# Mutating a minibinder against a PAS domain S-box/diguanylate cyclase (GGDEF) domain protein

The target was a PAS domain S-box/diguanylate cyclase (GGDEF) domain protein from Gammaproteobacteria.

Target sequence: MLGSSRTIPFVPVAARKSGNGVNSAGCNGESQNTKLTATNRKETSCVDNQWADAILDFVGDAVLGTDTQATITYMNRAAEKLTGFSRKEAIGRPLDEIFRVIDVATRVTRANLAHHVMDSGLAVDLHNSSLLRTRDGSELAIEDAATPLYNANGEVIGALIKFHDSRYSAETTARMAYLAQHDSLTGLLNRYAFAERFEQAAALARRHGKKMVMLFIDLDNFKEVNDTLGHSVGDEILKALGQRLLGCVRATDHVCRHGGDEFVVLLSDLTEHEQAFAVVDKVREAAADLLRVGGYKPSVKLSVGISLFPNDGETLEALLPHADAAMYRVKTSRKQRRNKLRDAPIPNHGRTA

Starting binder sequence: MMDRIIALLRENARDEEDREHVDEIEKLVERFKRTGSRAIAITTLFFIAMFVVKNAAKFKNPEKLERLAEEAKDPEMKRFLYELLREVREEQAQ

Here is the predicted structure of the unmutated complex.
């Protein structure tokens, strides 16, 4: 959809008053009067121009109309095509049975938009956030909007729902490109986007004689947290860790969720590897106090493995397994020390971070 | 143009409910002229479309609707009227 152009923006601003409560809406004289007056003198069909703006909101898109109970009273042919329901099937039925919308980000069925605009008196415009579930169960990306309908006395008599197929709009394309590069739980780069950022950073580092440090990071007892406290608590820990790791690094650095409980950090544009030491220390401490659950603070520690560009290799295929192996050695040693502590005298604890 | 559309709808009013519907459209047009309210304009177009769809199967003189569409100066009004005509023609073809 090419709806990002200057066609009719459906302004979500509540102060527009959806029309009926303002005697001078759209024709408020102070700031608009001069422009409208000038336009009127130049155009013999000024009234037709005002209808034109409303017509653009009404035609070209799929349109549903409702009564005050959000029961469908009107459906145009575009709405039949997009929903998969015929007009005969839809008229007389609740809006929620026909116009079934899922929020893209949360995957939760959205509350009835008709009731919302009728209760508030304020129009709503939703961009790149809606999936329409069609009659056959397919999901279709849409942009949708709603406005109250009024009788001549200014009383709300229903709602108008406008929507269109947005699969091919520039905004939808940009959103899908973002989601192709980011982990949906944490918002961090996914491993594929990270590989691209590595190649770009490595090319710059080779050209300018710079160094990089790669960290492979694992949560030591993450399975135990999930098993004991549930996966929703585990998910909150991953989100919190992701934010902590982002707080440890600079704009030129990259943070990735590589898989389940594994994270990768690339520290780039370094003159010397030693510049990374403070960041590595921050990363090792990033798990501290991540999350409290019912007054309980899960014991979460990180195992961190390091590889050095170019010393340990110049490609992702060399550096990533090197850091991963180093991380695994730290993780294995920590488990062995913990097992020995249960059965034997107390050893030094110094190798865990 | 709206006056001509209203006149055509009134020619197609078959009972008291239809006449009240056209009366409401006429009141909405008058309120729009006084207020410039976009919401009133949208509601007016909605009521016109509802009337035409309700009466599409037995709509008298669709040629008058076609002439209104041909004569409309504003491209969007022309588009709206052609969409109404299409509703009538498709329903009558069944």
């Amino acid at each position: 959809m090419l709806g990002s152009s200057r066609t009719i923006p459906f302004v979500p601003v509540a102060a527009r008053k959806s029309g009926n409560g303002v005697n001078s809406a759209g024709c408020n004289g102070e700031s608009q009067n001069t422009k409208l007056t000038a336009t009127n003198r130049k155009e013999t069909s000024c009234v037709d121009n005002q209808w034109a703006d409303a017509i653009l909101d009404f035609v070209g898109d799929a349109v549903l109309g409702t009564d005050t109970q959000a029961t469908i009273t009107y459906m145009n042919r575009a709405a039949e095509k997009l929903t998969g329901f015929s007009r005969k099937e839809a008229i007389g039925r609740p809006l929620d049975e026909i116009f079934r919308v899922i929020d893209v980000a949360t995957r939760v069925t959205r509350a009835n938009l008709a009731h919302h605009v009728m209760d508030s008196g304020l129009a709503v415009d939703l961009h790149n956030s809606s999936l329409l579930r069609t009659r056959d169960g397919s999901e279709l990306a849409i942009e949708d909007a709603a406005t109250p309908l009024y009788n001549a006395n200014g009383e709300v008599i229903g709602a108008l729902i406008k929507f269109h197929d947005s699969r091919y709009s520039a905004e939808t394309t940009a959103r899908m490109a973002y989601l192709a590069q980011h982990d949906s739980l944490t918002g961090l780069l996914n491993r594929y986007a990270f590989a691209e950022r590595f190649e770009q950073a490595a090319a710059l580092a080779r050209r300018h004689g710079k160094k990089m440090v790669m960290l492979f990071i694992d949560l030591d007892n993450f399975k135990e947290v999930n098993d004991t406290l549930g996966h929703s608590v585990g998910d909150e820990i991953l989100k919190a860790l992701g934010q902590r790791l982002l707080g440890c690094v600079r704009a030129t650095d990259h943070v990735c969720r590589h898989g389940g409980d594994e994270f990768v950090v690339l520290l780039s544009d370094l003159t010397e590897h030693e510049q990374a030491f403070a960041v590595v220390d921050k990363v090792r401490e990033a798990a501290a106090d991540l999350l409290r659950v019912g007054g309980y603070k899960p014991s979460v520690k990180l195992s961190v493995g390091i590889s050095l560009f170019p010393n340990d290799g110049e490609t992702l295929e060399a550096l990533l397994p090197h850091a991963d192996a180093a991380m695994y050695r730290v993780k294995t040693s920590r488990k062995q020390r913990r097992n020995k502590l249960r059965d034997a005298p107390i050893p030094n604890h110094g190798r865990t971070a | 143009m709206m006056d001509r559309i209203i006149a055509l709808l009134r020619e197609n009013a078959r009972d008291e409910e239809d006449r009240e519907h056209v009366d409401e459209i006429e009141k909405l047009v008058e309120r729009f002229k006084r207020t410039g309210s976009r919401a009133i304009a949208i509601t007016t177009l909605f009521f016109i479309a509802m009337f035409v769809v309700k009466n599409a199967a037995k709509f008298k003189n669709p040629e008058k609707l076609e002439r209104l569409a041909e004569e409309a100066k504003d491209p969007e009004m022309k588009r709206f009227l052609y969409e109404l005509l299409r509703e009538v023609r498709e329903e009558q073809a069944q």

However plausible they look, all structures and binding effects described here were computed, not measured.

## A49V + E83Y

The binder bearing A49V + E83Y was predicted to stick to the target better than the starting design. In binder helix 5, E83 had only grazed target V59 and G60. Y83 lay against target F58 and V59 and hydrogen-bonded to Y74 and N76, its ring and hydroxyl suiting a hydrophobic patch with a polar edge. In helix 3, V49 kept alanine's contacts with target F58 and Y74.

The new contacts pointed toward the tyrosine, but neither mutation was tested alone. This mutant became the current lead.

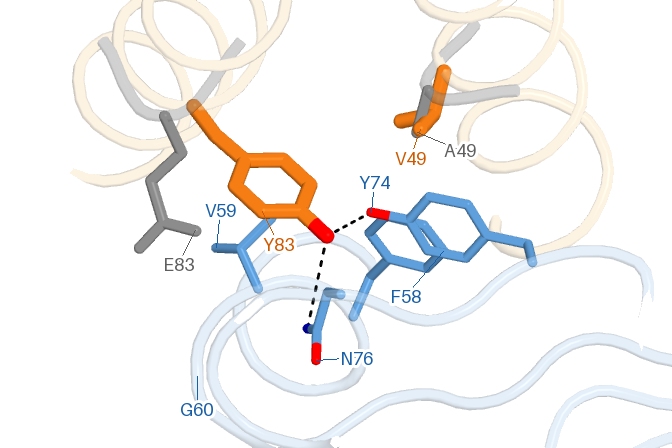
A49V and E83Y beside target F58, V59, Y74 and N76, with old side chains in gray, new ones in orange and target residues in blue. Each close-up shows one of several predicted models, with close polar atoms joined by dashes; the text counts only contacts that most of the models share.

## T43V + D74E

The T43V + D74E mutant was expected to bind far more weakly than the current lead. In binder helix 3, T43 had touched target L149 and Y150 and hydrogen-bonded to the Y150 backbone. Valine, similar in shape but lacking the hydroxyl, kept only the L149 contact. Binder loop residue D74 had rested against target D48, whereas E74 found no stable partner. Either loss could have mattered, and both mutations were dropped.

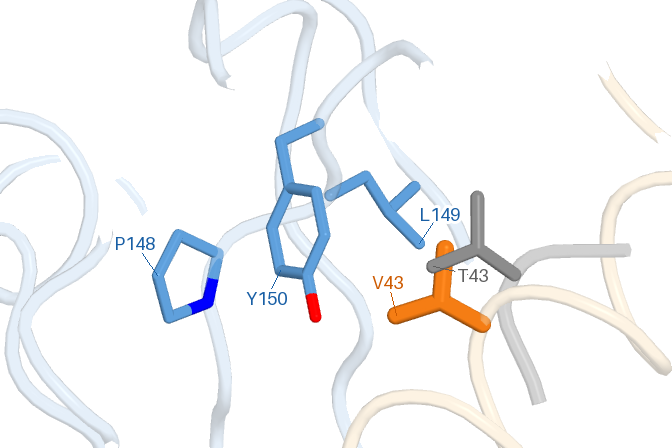
T43V beside target P148, L149 and Y150.

## K27R

For K27R, the predicted binding verdict was neutral. Lysine and arginine at this position in binder helix 2 both leaned on target A152, so one long, positive side chain apparently served as well as the other. The current lead kept K27.

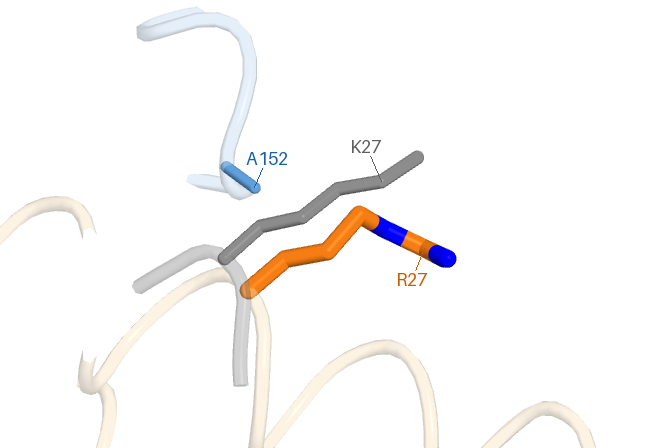
K27R beside target A152.

## E90R

The E90R mutant was modelled as a better binder than the current lead. In binder helix 5, E90 had formed a salt bridge with target R77. R90 still touched R77 but paired with target E80 instead. Elsewhere, binder E91 gained a salt bridge to target R87, and binder V53 met target Y74.

These gains seemed to outweigh the cost of placing a positive charge near target R77 and R87. E90R was carried forward.

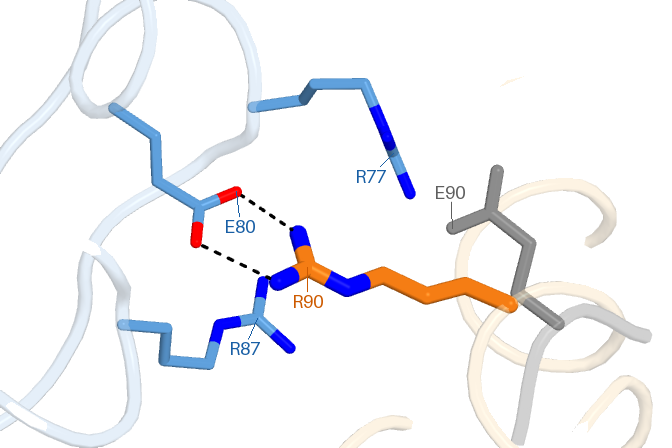
E90R among target R77, E80 and R87.

## T43S

With T43S, the binder was predicted to hold the target better than the current lead did. Serine preserved both the contact with target Y150 and the hydrogen bond to its backbone, while giving up target L149. No new contact explained the gain. Together with the earlier valine mutant, the result suggested that the hydroxyl mattered more here than the methyl group. T43S joined the current lead.

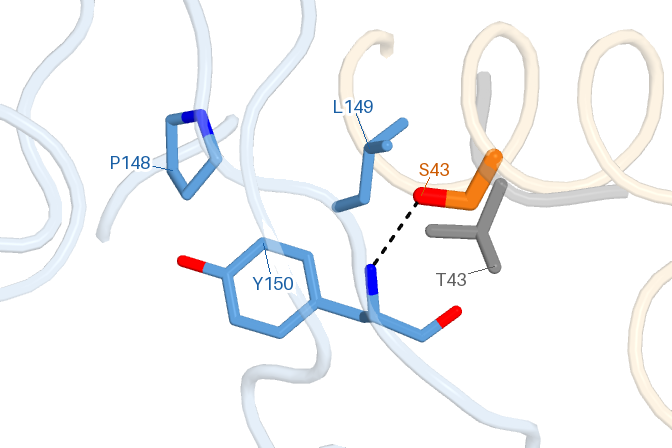
T43S beside target P148, L149 and Y150.

## L45V + Y83R

Weaker binding than the current lead's was expected of L45V + Y83R. In binder helix 3, the shorter V45 retained target I55 and F58 but lost A54. Binder R83 touched target V59 and hydrogen-bonded to its backbone, but lacked tyrosine's contact with target F58 and its bonds to Y74 and N76.

The binder also shifted, breaking the salt bridge from its R90 to target E80. This mutant alone could not apportion the cost, and neither mutation was kept.

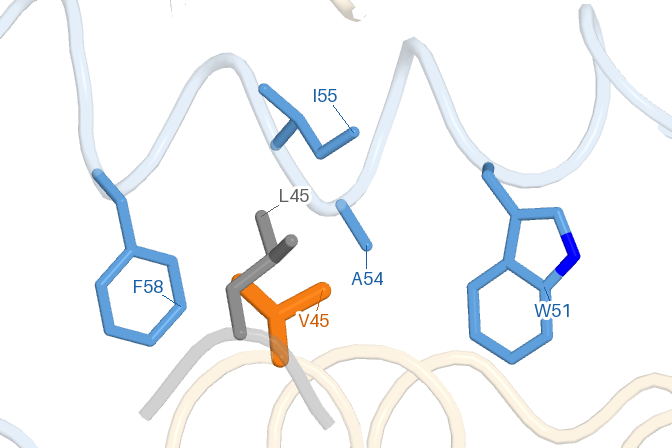
L45V near target W51, A54, I55 and F58.

## S37N + E87Q

The computed verdict on S37N + E87Q was strongly unfavorable. Binder loop residue S37 had merely brushed target N20 and G21, and N37 made no lasting contact. In helix 5, binder E87 had held a hydrogen bond to target Y74 and a salt bridge to target R87; the uncharged glutamine kept neither. Losing the carboxylate seemed the likelier cause, though the mutations were not separated. Both were discarded.

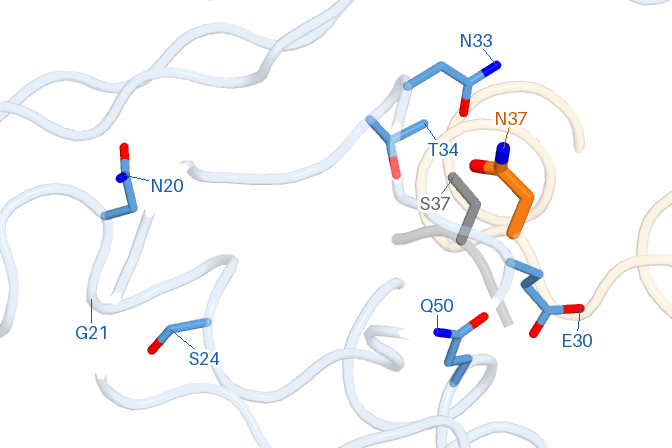
S37N with nearby target residues, including N20 and G21.

## L45V

On its own, L45V gave about as good a predicted binder as the current lead. Binder L45 had reached target A54, I55 and F58, while valine reached only F58. A new salt bridge between binder R38 and target D53 may have compensated.

This tolerance suggested that the earlier L45V + Y83R loss came from Y83R, alone or in combination. The current lead retained L45.

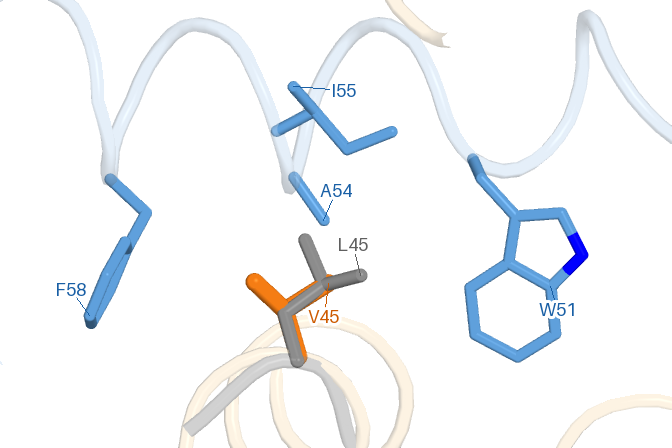
L45V near target W51, A54, I55 and F58, with the old binder laid onto the new pose.

## F47L

The binder carrying F47L was predicted to stick about as well as the current lead. In binder helix 3, F47 had sat against target I157, which leucine only skimmed. Close aromatic packing at this spot therefore appeared dispensable. The mutation was not adopted.

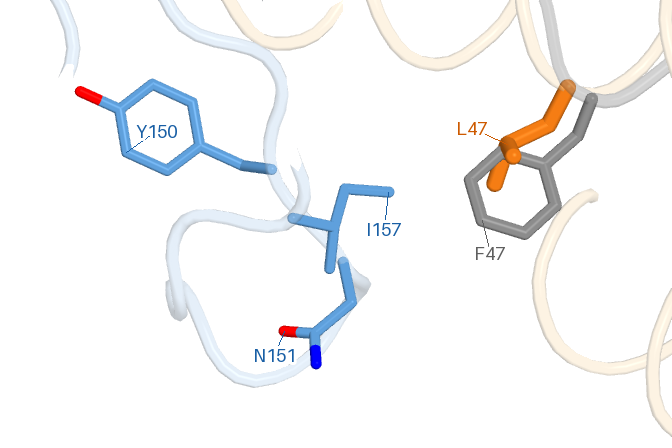
F47L near target Y150, N151 and I157.

## E24Q

The E24Q mutant was expected to bind about as tightly as the current lead. From binder helix 2, glutamate and glutamine each hydrogen-bonded to the backbone of target A152, an interaction that apparently needed no charge. E24 stayed.

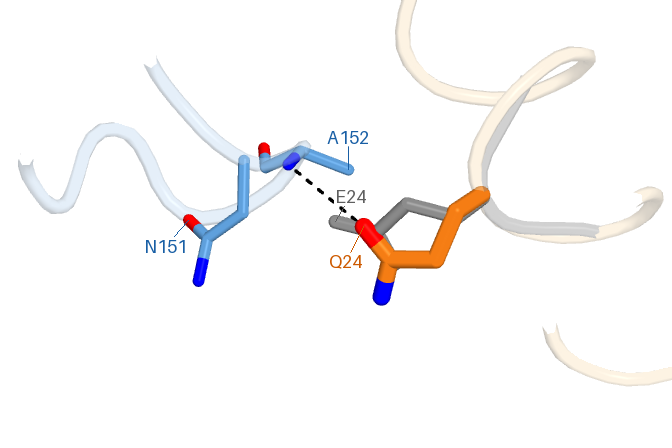
E24Q beside target N151 and A152, with the old binder superimposed on the new pose.

## E87N

For E87N, the predicted effect on binding was strongly unfavorable. Shorter than glutamate and neutral, binder N87 scarcely reached target R87, losing both that salt bridge and the hydrogen bond to target Y74. One helical turn away, binder Y83 also lost its bond to target N76.

This single mutation isolated the importance of binder position 87. Since the mutant containing the longer glutamine had also fared badly, charge probably mattered and not just reach. The current lead kept E87.

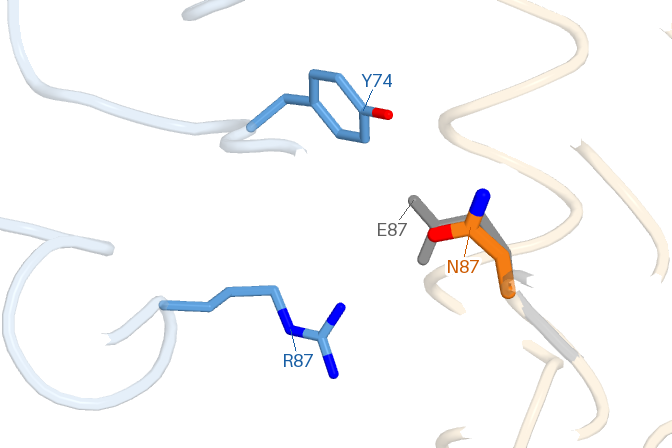
E87N beside target Y74 and R87, with the old binder laid onto the new pose.

## A39D

The A39D mutant was modelled as roughly the equal of the current lead. In binder helix 3, aspartate kept alanine's contact with target Y150 and added a hydrogen bond to target T147, while the binder shifted. The cost of stripping water from a carboxylate may have cancelled the benefit of the bond. A39D was not carried forward.

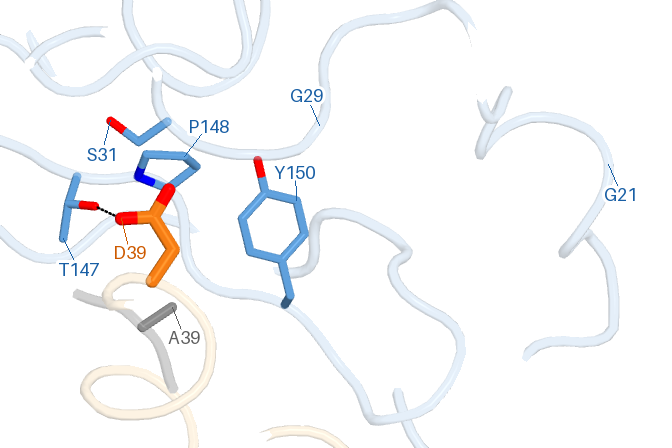
A39D with surrounding target residues, including T147, P148 and Y150.

## V53E + Y83M

The binder bearing V53E + Y83M was predicted to stick less well than the current lead. In binder helix 3, E53 still touched target Y74, but put a charge where valine had offered a nonpolar surface. Binder M83 only grazed target F58 and V59 and lacked tyrosine's hydrogen bonds to target Y74 and N76.

The binder moved, separating its E87 from target Y74 and its R90 from target E80. The same links had broken with L45V + Y83R, which suggested that Y83 helped seat helix 5, although V53E could also have contributed. Neither mutation was kept.

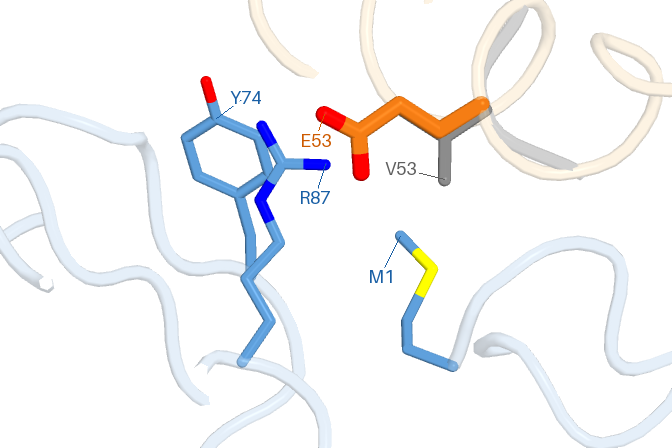
V53E near target M1, Y74 and R87, with the old binder superimposed on the new pose.

## G36N + R38Y

The G36N + R38Y mutant was expected to bind about as tightly as the current lead. Binder loop residue G36 had made no stable contact, and N36 only brushed target Q32, K35 and Q50. In binder helix 3, R38Y exchanged a salt bridge with target D57 for a hydrogen bond to it, plus packing against target F10 and A54. The binder shifted, and the gains and losses seemed to balance. The current lead was unchanged.

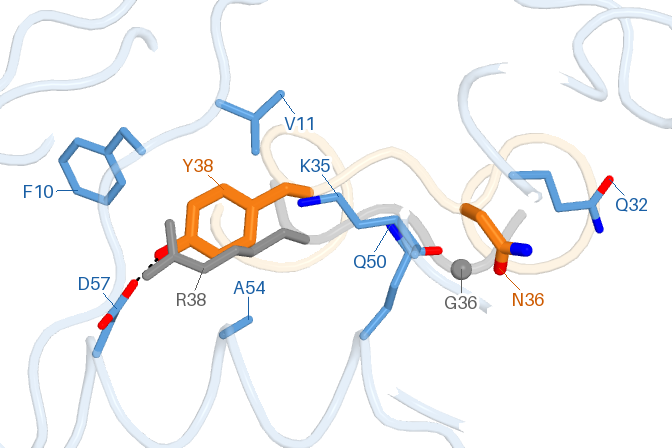
G36N and R38Y near target F10, Q32, K35, Q50, A54 and D57.

## The final design: T43S + A49V + E83Y + E90R

The best design carried T43S + A49V + E83Y + E90R. It was predicted to bind far better than the starting design, with a confidently modelled interface.

Final binder sequence: MMDRIIALLRENARDEEDREHVDEIEKLVERFKRTGSRAIAISTLFFIVMFVVKNAAKFKNPEKLERLAEEAKDPEMKRFLYYLLREVRREQAQ

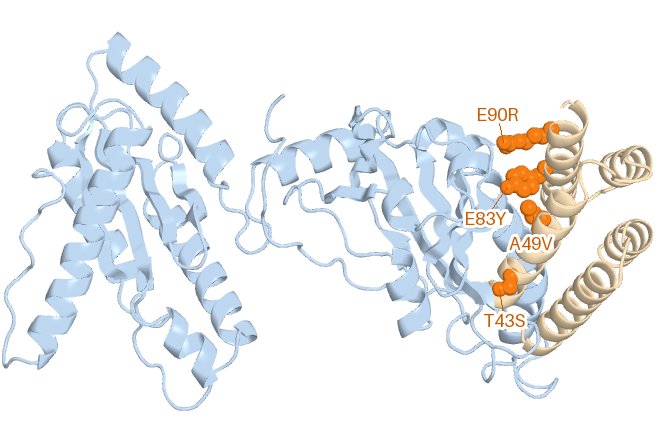
The whole final complex, with the target in pale blue, the binder in pale orange and side chains that differ from the start as orange spheres.

## What this target wants from a binder

The predictions favored a hydrophobic core bordered by well-placed polar groups. Binder L45, F46, V49, M50 and V53 together covered the patch around target F58 and Y74, while binder M2, F32 and M77 helped enclose target W51. Most of these positions were never varied, so their individual importance remained unknown.

The clearest preferences lay in binder helix 5: glutamate at 87 for target Y74 and R87, arginine at 90 for target E80 and, judging from paired mutations, tyrosine at 83 to span target F58, V59, Y74 and N76. At binder position 43, the predictions favored a small hydroxyl side chain facing the target Y150 backbone, with serine ahead of threonine.

Binder positions 24, 27, 36, 38, 39, 45 and 47 tolerated the mutations tried, with no predicted gain. The predictions argued most directly against replacing binder E87 with a neutral amide. On the evidence of double mutants, they also disfavored giving up the tyrosine at 83 or the hydroxyl at 43.